Researcher: The starting design is an antibody Fv against a Ryr domain-containing protein from Lachnospiraceae.

Target: MVEKETEKLSDNMWKDLEQIAENVHNAWAQERLRQGWRYGSIYDRTDKTHPSLIPYGDLTELEKQVDRETALQVIRSLIRLGYRIEKE

Starting design: VH: EVQLVQSGAEVKKPGESLKISCKGSGYDFDDYLIGWVRQMPGKGLEWMGVIWPRYSQTRYSPSFQGQVTISADKSISTAYLQWSSLKASDTAMYYCARENLLTLLGKDDEYEEVWGKGTTVTVSS VL: QSVLTQPPSASGTPGQRVTISCSGSSSNFFIYGLYWYQQLPGTAPKLFIYRINERASGVPDRFSGSKSGTSASLAISGLRSEDEADYYCAALDKKLGVGVFGTGTKVTVL

The predicted pose of the binder on its target:
């Protein structure tokens, strides 16, 4: 059962989730910057401004939770595909 | 097809408890937020709160904190809105809506919302 | 508390342009964009505009959104009788992590 296997992720992976979430954020931010987006206090597609184009540590908990969920979805996908994930 | 099916209309008296439901189908229930919206007769829309079922994380608008309980049972893909003691002022239409947090934060290019048809709650003596 | 303020009503004749404003008392409501919903009598709200100026699927292009400072606007060009409805702006409150609806505007087609 995918949900049950996900619930058994190692304590080390849960502990590391924040670092993985930061990398998710950084990858998203780098791609937005490459496309010409910049920081702006208000989202605007025409001006290409996004309020989340700031360091991960300055994000709200709601914003960080999105990155954590993205990281978890990648991990869950690997488990569904039959990978075993262990930290050395 | 993605659907939110809400429980049927309720007629209650002040002081009674009530739990109404919102069942999601056609998608992975844990991946999306479920929000609850109140509309009192002849009045506007009010967000009451939201739950992320995977984490059992709830957030309430200040007017509703401590007034209702939002919960979910992931095993049956169902979110709940619950009162321990109804008041006449709880008479309203209650909608549930599915939201994707990525799209709310402008991190996804496509946006689709799904709404239930609503549950009418009437509280009268 | 809801802090997104809309005029209570707006009206026009068929073919006219109607504009509805939405003003926030706090800058944290507009950070992730602003949304507009149409609610026909007896139905659930329907998303028309997301993130300031992006139309939801199936929404006619006579509906448009814009912003200026701390205010957002919904414009309905070429007003039609089927546009008679209640319209709500909405935003995510960054601090609370929950949505907020505006006070609502009843649009009447004369």
């Amino acid at each position: 059962m995918v949900e049950k296997e996900t619930e058994k992720l190692s304590d080390n992976m849960w502990k590391d989730l924040e670092q993985i979430a930061e990398n998710v954020h950084n990858a998203w931010a780098q791609e937005r910057l490459r496309q010409g987006w910049r920081y702006g206090s208000i989202y605007d597609r025409t001006d290409k401004t996004h309020p989340s184009l700031i360091p991960y540590g300055d994000l709200t908990e709601l914003e960080k939770q999105v990155d954590r969920e993205t990281a978890l979805q990648v991990i869950r996908s690997l488990i569904r595909l039959g990978y075993r994930i262990e930290k050395e | 097809e993605v659907q939110l099916v809400q429980s049927g209309a309720e007629v209650k008296k002040p002081g009674e408890s009530l739990k109404i439901s919102c069942k999601g189908s056609g998608y992975d229930f844990d991946d999306y937020l479920i929000g609850w919206v109140r509309q009192m007769p002849g009045k506007g829309l009010e967000w009451m709160g939201v739950i992320w079922p995977r984490y059992s994380q709830t957030r309430y608008s200040p007017s509703f904190q401590g007034q209702v309980t939002i919960s979910a049972d992931k095993s049956i893909s169902t979110a709940y809105l619950q009162w321990s003691s109804l008041k006449a002022s709880d008479t309203a239409m209650y909608y549930c809506a599915r939201e994707n947090l990525l799209t709310l934060l402008g991190k996804d290019d496509e946006y689709e919302e799904v709404w239930g048809k609503g549950t009418t709650v009437t509280v009268s003596s | 508390q809801s802090v997104l303020t809309q005029p209570p009503s707006a009206s026009g004749t068929p073919g006219q342009r109607v504009t509805i404003s939405c003003s926030g008392s706090s800058s944290n409501f507009f950070i992730y964009g602003l949304y507009w919903y149409q609610q026909l009598p007896g139905t659930a709200p329907k998303l028309f505009i997301y993130r300031i100026n992006e139309r939801a699927s199936g929404v006619p292009d006579r509906f448009s959104g814009s912003k200026s400072g701390t205010s957002a606007s919904l414009a309905i060009s070429g007003l039609r009788s089927e546009d008679e409805a209640d319209y709500y702006c909405a935003a995510l409150d960054k601090k609370l992590g929950v949505g907020v609806f505006g006070t609502g505007t009843k649009v009447t087609v004369l």

How does it sit?

Modeller: Every structure and outcome here is predicted, not measured. Numbering is sequential along each chain; binder residues carry VH or VL, and unmarked residues are the target's. CDR-H2 lies against the helix bearing Q65 and E69. CDR-H3 covers L62 and V66 and reaches W28 and H50, while VL meets the loop around Y43 and P51.

Researcher: Take VH L101M, L105I and G106N with VL L92F. The VH leucines share V66, VH G106 hydrogen-bonds to R32 and H50 through its backbone, and VL L92 grazes L62. What happens?

Modeller: The set is predicted to destabilize the complex greatly, leaving the starting design as the incumbent. No reliable pose emerges, and no single change can be blamed.

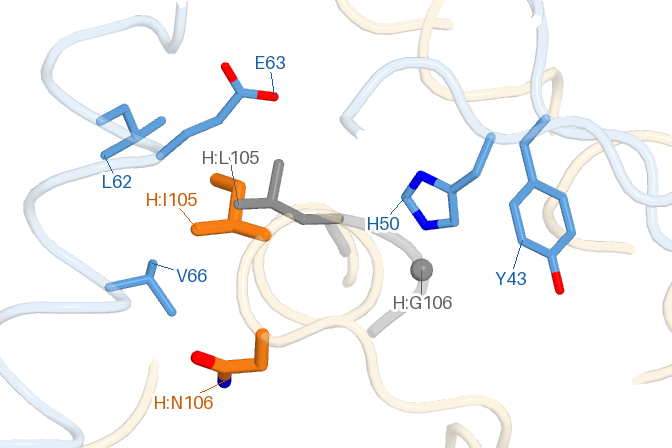
VH L105I and G106N near target H50 and V66, with old side chains gray, new ones orange and target residues blue. Only one of the repeated predictions is pictured each time, with dashes for its possible hydrogen bonds; the discussion ignores those that don't recur across predictions.

Researcher: What about VH D31H and L105D with VL F30L and Y32Q? VH D31 hydrogen-bonds to Q73, VH L105 and VL Y32 both contact E63, and VL F30 brushes I42.

Modeller: Strong destabilization is predicted, with no dependable pose. Aspartate beside E63 might be repelled, though that change isn't isolated.

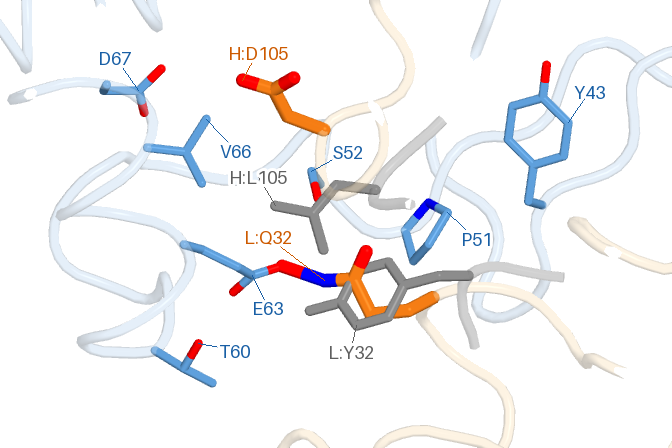
VL Y32Q and VH L105D beside target P51, E63 and V66.

Researcher: And VL E54D? This CDR-L2 glutamate hydrogen-bonds to Y43 and forms a salt bridge with R45.

Modeller: Predicted stability is about the same, so the incumbent stays. The shorter acid keeps the bridge but loses the Y43 bond, which seems dispensable.

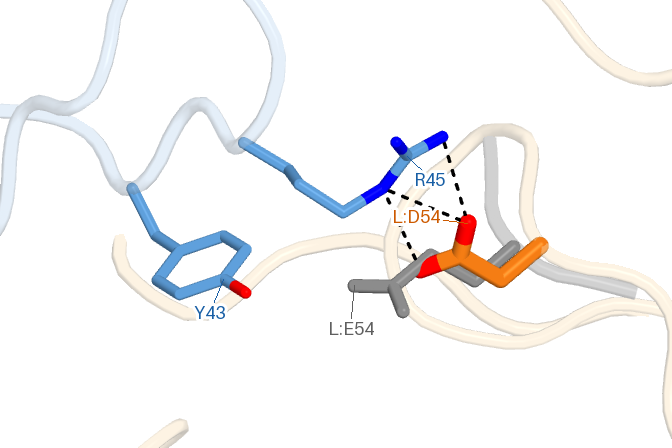
VL E54D with target Y43 and R45.

Researcher: In CDR-H3, VH L102 rests against V66. What does VH L102Y do?

Modeller: It is predicted to stabilize the complex and becomes the incumbent. Tyrosine still lies on V66, while VH Q57 gains a hydrogen bond to Q65, VH L105 reaches L62, and VH K107 makes a backbone bond with W28. The larger ring may seat the surrounding loops better.

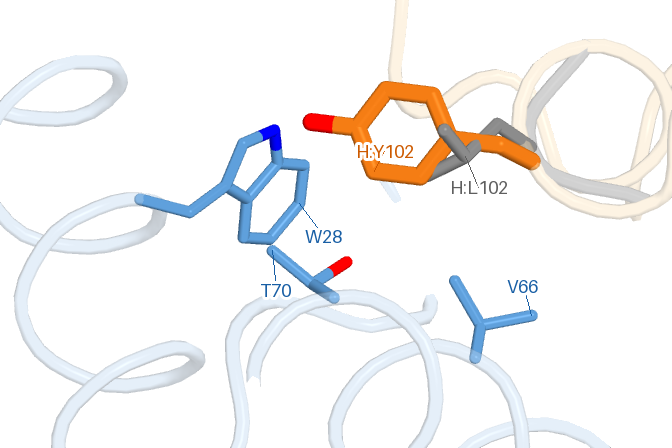
VH L102Y among target W28, V66 and T70.

Researcher: Suppose VH Y55F and L101T join VL Y32H and R51K. VH Y55 hydrogen-bonds to E69 and R76, VH L101 covers L62 and V66, VL Y32 bonds to E63, and VL R51 leans on Y43.

Modeller: That should destabilize the complex severely, and the predicted placement is uncertain. Losing both tyrosine hydroxyls is one possible cause.

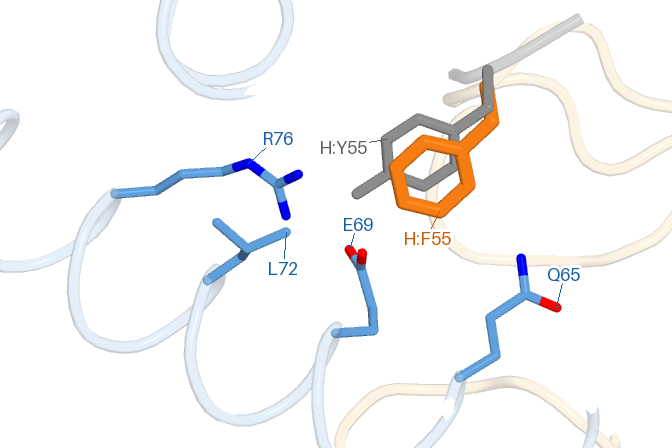
VH Y55F, laid onto the earlier pose, near target E69 and R76.

Researcher: How about VH D28T, D30A and D109E with VL I31G? VH D28 has no lasting contact, VH D30 sits near the like-charged E3, and VH D109 bridges to R32 and R45. VL I31 touches P51 and pairs backbones with Y43.

Modeller: Together they are predicted to stabilize the complex, and all are carried forward. VL G31 keeps the backbone bond, while VH E109 only skims R45. VH Y102 now contacts E69 and hydrogen-bonds to the backbones of V66 and T70. Less repulsion near E3 may help, but the credit can't be divided.

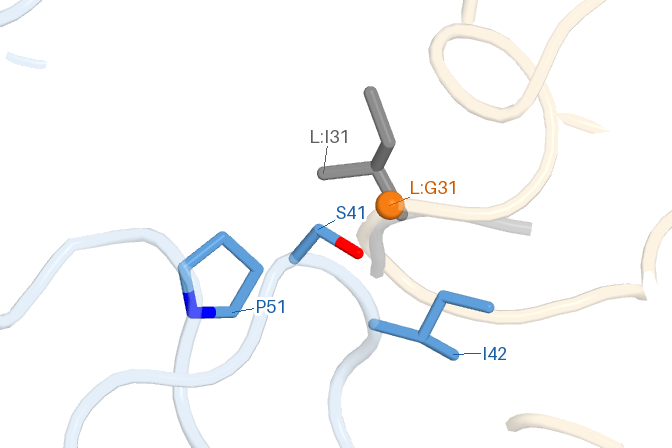
VL I31G beside target S41, I42 and P51.

Researcher: VL Y32, in CDR-L1, nestles against H50, P51 and E63, hydrogen-bonding to S52 and E63. What of VL Y32R alone?

Modeller: It is predicted to destabilize the complex sharply, leaving no trustworthy pose. Although arginine could pair with E63, this site apparently needs the flat ring and hydroxyl. That fits the earlier losses involving glutamine and histidine here.

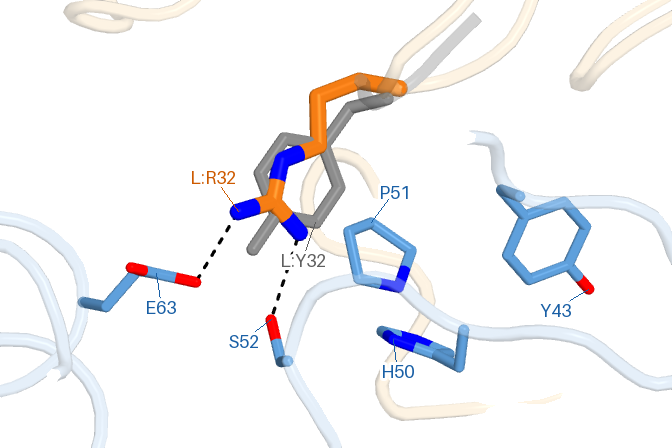
VL Y32R with target H50, P51, S52 and E63.

Researcher: And VH L105V with VL F30V, Y32K and E54W? VH L105 spans L62, E63 and V66; the VL residues contact I42, the P51 patch and R45, respectively.

Modeller: The prediction is a heavily destabilized complex without a clear pose. Replacing VL Y32 could be enough, so this says little about the other changes.

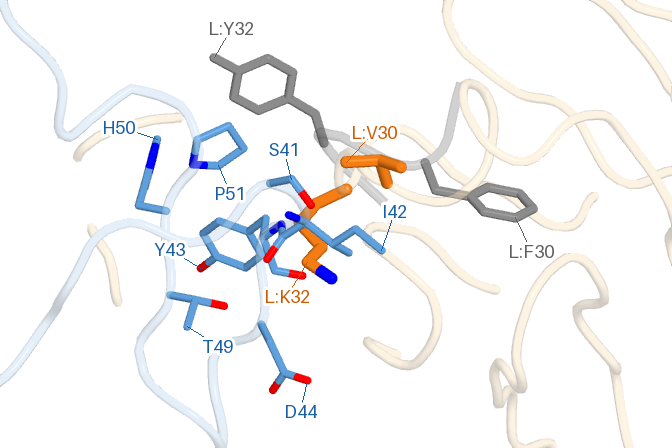
VL Y32K and F30V, laid onto the earlier pose, near target I42, H50 and P51.

Researcher: Consider VH D31S and L101P with VL F29D and K94R. VH D31 bonds to Q73 but lies near the acidic E69, and VH L101 covers L62 and V66. VL F29 has no steady partner, and VL K94 pairs with E63.

Modeller: This design is predicted to stabilize the complex and takes over as incumbent. VL R94 keeps the salt bridge and adds packing against T60. VH S31 and VH P101 make only faint contact, while VH W52 spreads onto L62 and V66. Relief of repulsion and arginine's broader surface may both contribute.

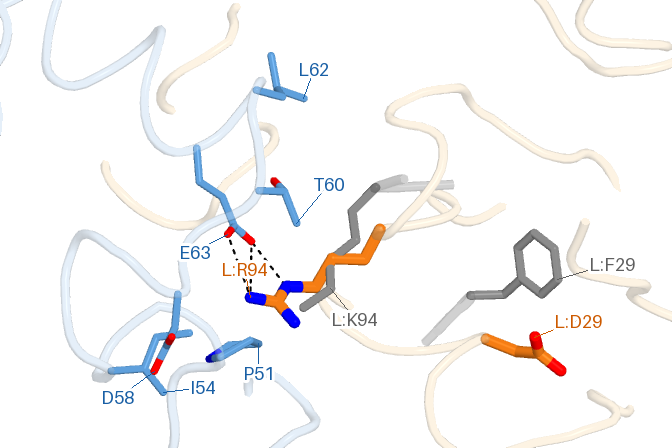
VL K94R and F29D with target T60, L62 and E63.

Researcher: What follows from VH S31K and Y102V with VL S27M and R51I? The serines graze E69 and I42, respectively, VH Y102 bonds to V66 and T70, and VL R51 rests on Y43.

Modeller: They are predicted to destabilize the complex. Valine still touches V66 but cannot supply tyrosine's hydrogen bonds. That loss plausibly outweighs new VL contacts, including VL I51 against R45.

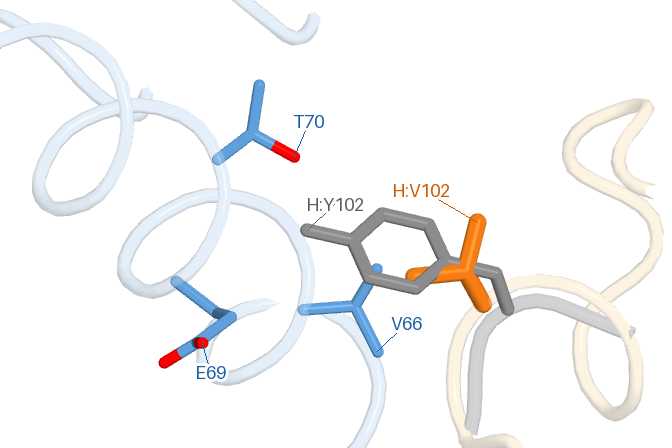
VH Y102V beside target V66, E69 and T70.

Researcher: And VL S27N alone, where serine just reaches S41 and I42?

Modeller: Predicted stability hardly moves, and the incumbent stays. Asparagine merely brushes I42, suggesting a peripheral position.

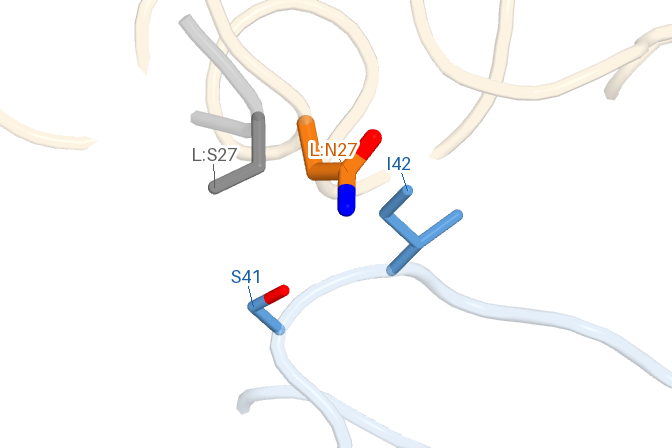
VL S27N near target S41 and I42.

Researcher: VH A30, in CDR-H1, lightly touches E3. Does VH A30G matter?

Modeller: It comes out neutral in the prediction and isn't kept. Glycine has no steady contact, so the methyl group probably contributes little.

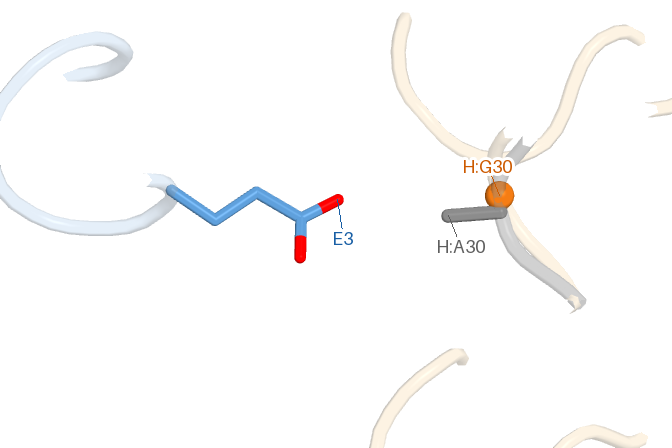
VH A30G with target E3.

Researcher: VL R51 lies on Y43, close to the positive R45. What about VL R51S?

Modeller: The complex is predicted to be about as stable, so arginine remains. Serine scarcely reaches either residue, and VL E54 gains packing against R45. Reduced repulsion may offset the lost contact.

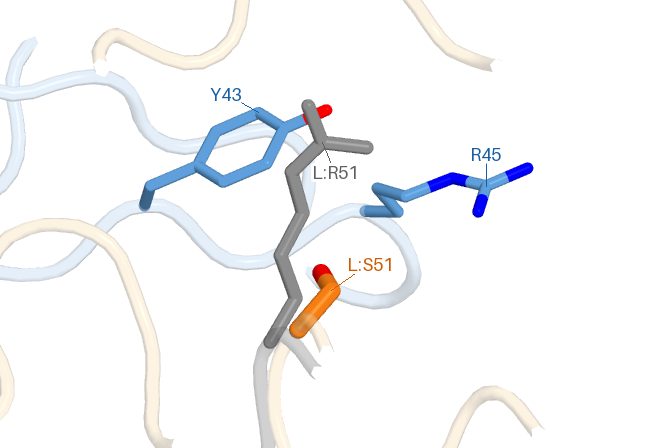
VL R51S beside target Y43 and R45.

Researcher: Take VH Y55N and L104I with VL G31R and R94K. VH Y55 contacts Q65, E69 and L72, VH L104 grazes L62, VL G31 bonds to Y43, and VL R94 holds T60 and E63.

Modeller: A large destabilization is predicted. VH N55 only skims Q65, and VH I104 and VL K94 have no steady partners. VL R31 keeps the backbone bond and touches P51. The contacts lost at VH 55 and VL 94 are the likeliest causes.

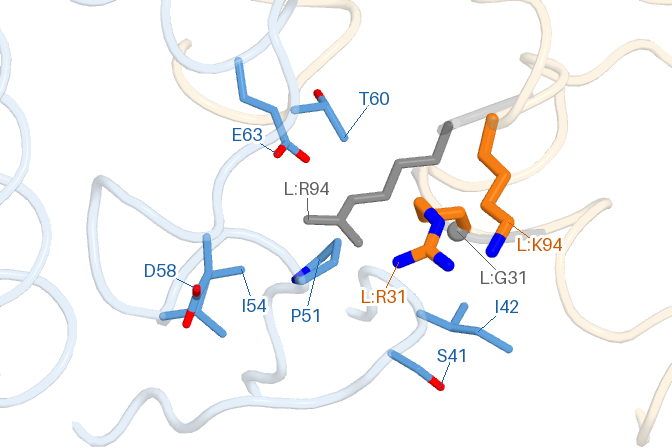
VL G31R and R94K among target P51, T60 and E63.

Researcher: VH K107 lies against W28 and pairs with D67. How does VH K107R fare?

Modeller: It leaves predicted stability essentially unchanged and isn't adopted. Arginine makes the same contacts, so either long, positive side chain seems to serve.

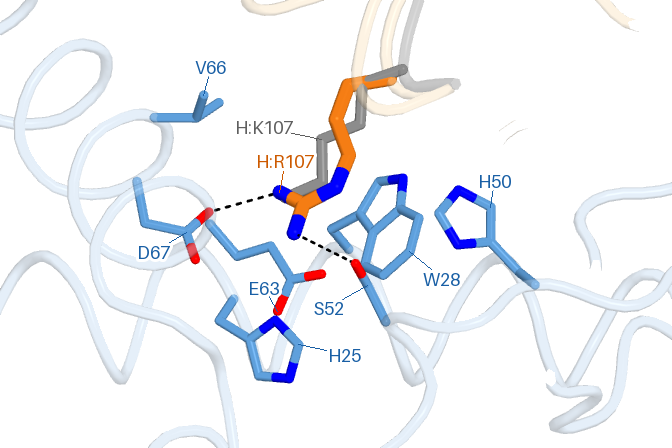
VH K107R with target W28 and D67.

Researcher: What about VH R54H, Y55S and G106F with VL R94S? VH R54 bridges to E3 and E69, VH Y55 bonds to E69, VH G106 to R32 and H50, and VL R94 pairs with E63.

Modeller: These are predicted to destabilize the complex greatly, with no credible pose. Removing partners for several target acids may be responsible, as may crowding from phenylalanine.

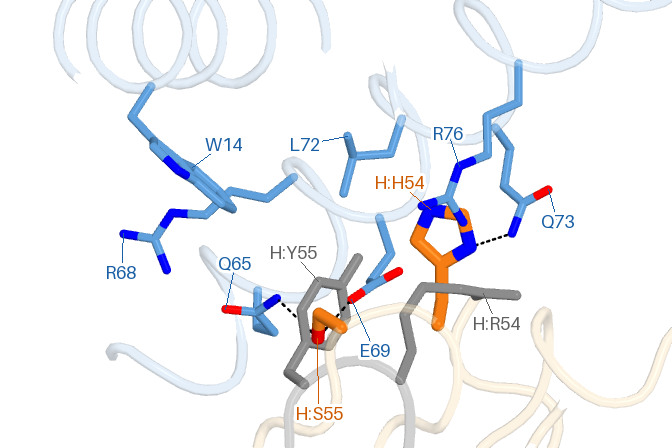
VH R54H and Y55S near target Q65, E69, L72 and R76.

Researcher: And VH G106K with VL Y32M, R51L and G97M? VH G106 bonds to R32 and H50, and VL Y32 to S52 and E63. VL R51 touches Y43, and VL G97 grazes L62.

Modeller: The modelled complex is strongly destabilized. VH K106 presses against Y43 and H50 but loses the H50 backbone bond, and VL M32 retains only P51. VL M97 adds contact with T60 and L62, yet extra packing apparently cannot replace the tyrosine and the lost hydrogen bonds.

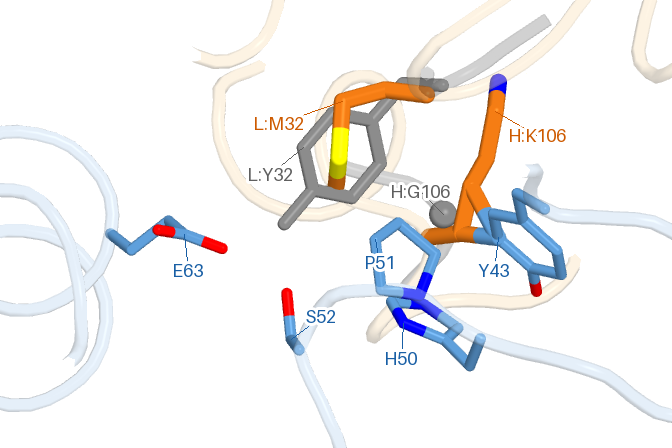
VL Y32M and VH G106K beside target Y43, H50, P51 and E63.

Researcher: Which design is best overall?

Modeller: The incumbent carrying VH D28T, D30A, D31S, L101P, L102Y and D109E with VL F29D, I31G and K94R. It is predicted to stabilize the complex greatly relative to the start, with a confidently modelled interface.

Final design: VH: EVQLVQSGAEVKKPGESLKISCKGSGYTFASYLIGWVRQMPGKGLEWMGVIWPRYSQTRYSPSFQGQVTISADKSISTAYLQWSSLKASDTAMYYCARENPYTLLGKDEEYEEVWGKGTTVTVSS VL: QSVLTQPPSASGTPGQRVTISCSGSSSNDFGYGLYWYQQLPGTAPKLFIYRINERASGVPDRFSGSKSGTSASLAISGLRSEDEADYYCAALDRKLGVGVFGTGTKVTVL

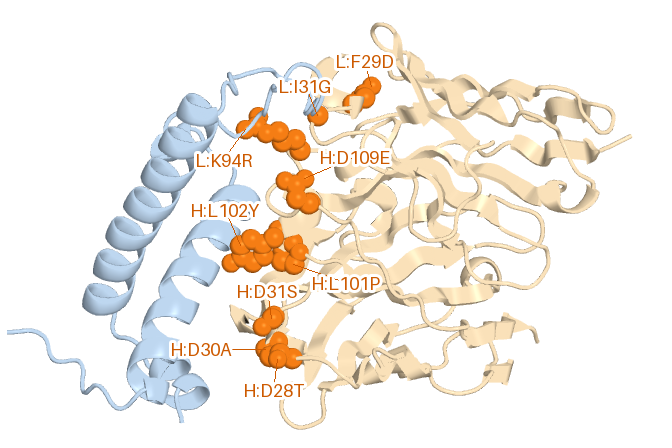
The final complex, with the target pale blue, the binder pale orange and side chains differing from the start as orange spheres.

Researcher: What does this target want from a binder?

Modeller: The predictions favor tyrosines that both pack and hydrogen-bond: VL Y32 at P51, S52 and E63, VH Y102 at V66 and T70, and VH Y55 at E69. Single changes support the first two. Hydrophobic VH W52 and VH L105 cover L62 and V66.

They also favor matched charges: VH R54 for E3 and E69, lysine or arginine at VH 107 for D67, VL R94 for E63, VL K67 for D44, and an acid at VL 54 for R45. VH G106 and VL G31 supply backbone bonds, while VH 30, VL 27 and VL 51 tolerate some variation.

Above all, they argue against replacing VL Y32. More tentatively, since those changes come in groups, they disfavor shrinking VH Y55 or VH Y102, altering VH L105, enlarging VH G106, and placing acids beside the target's own.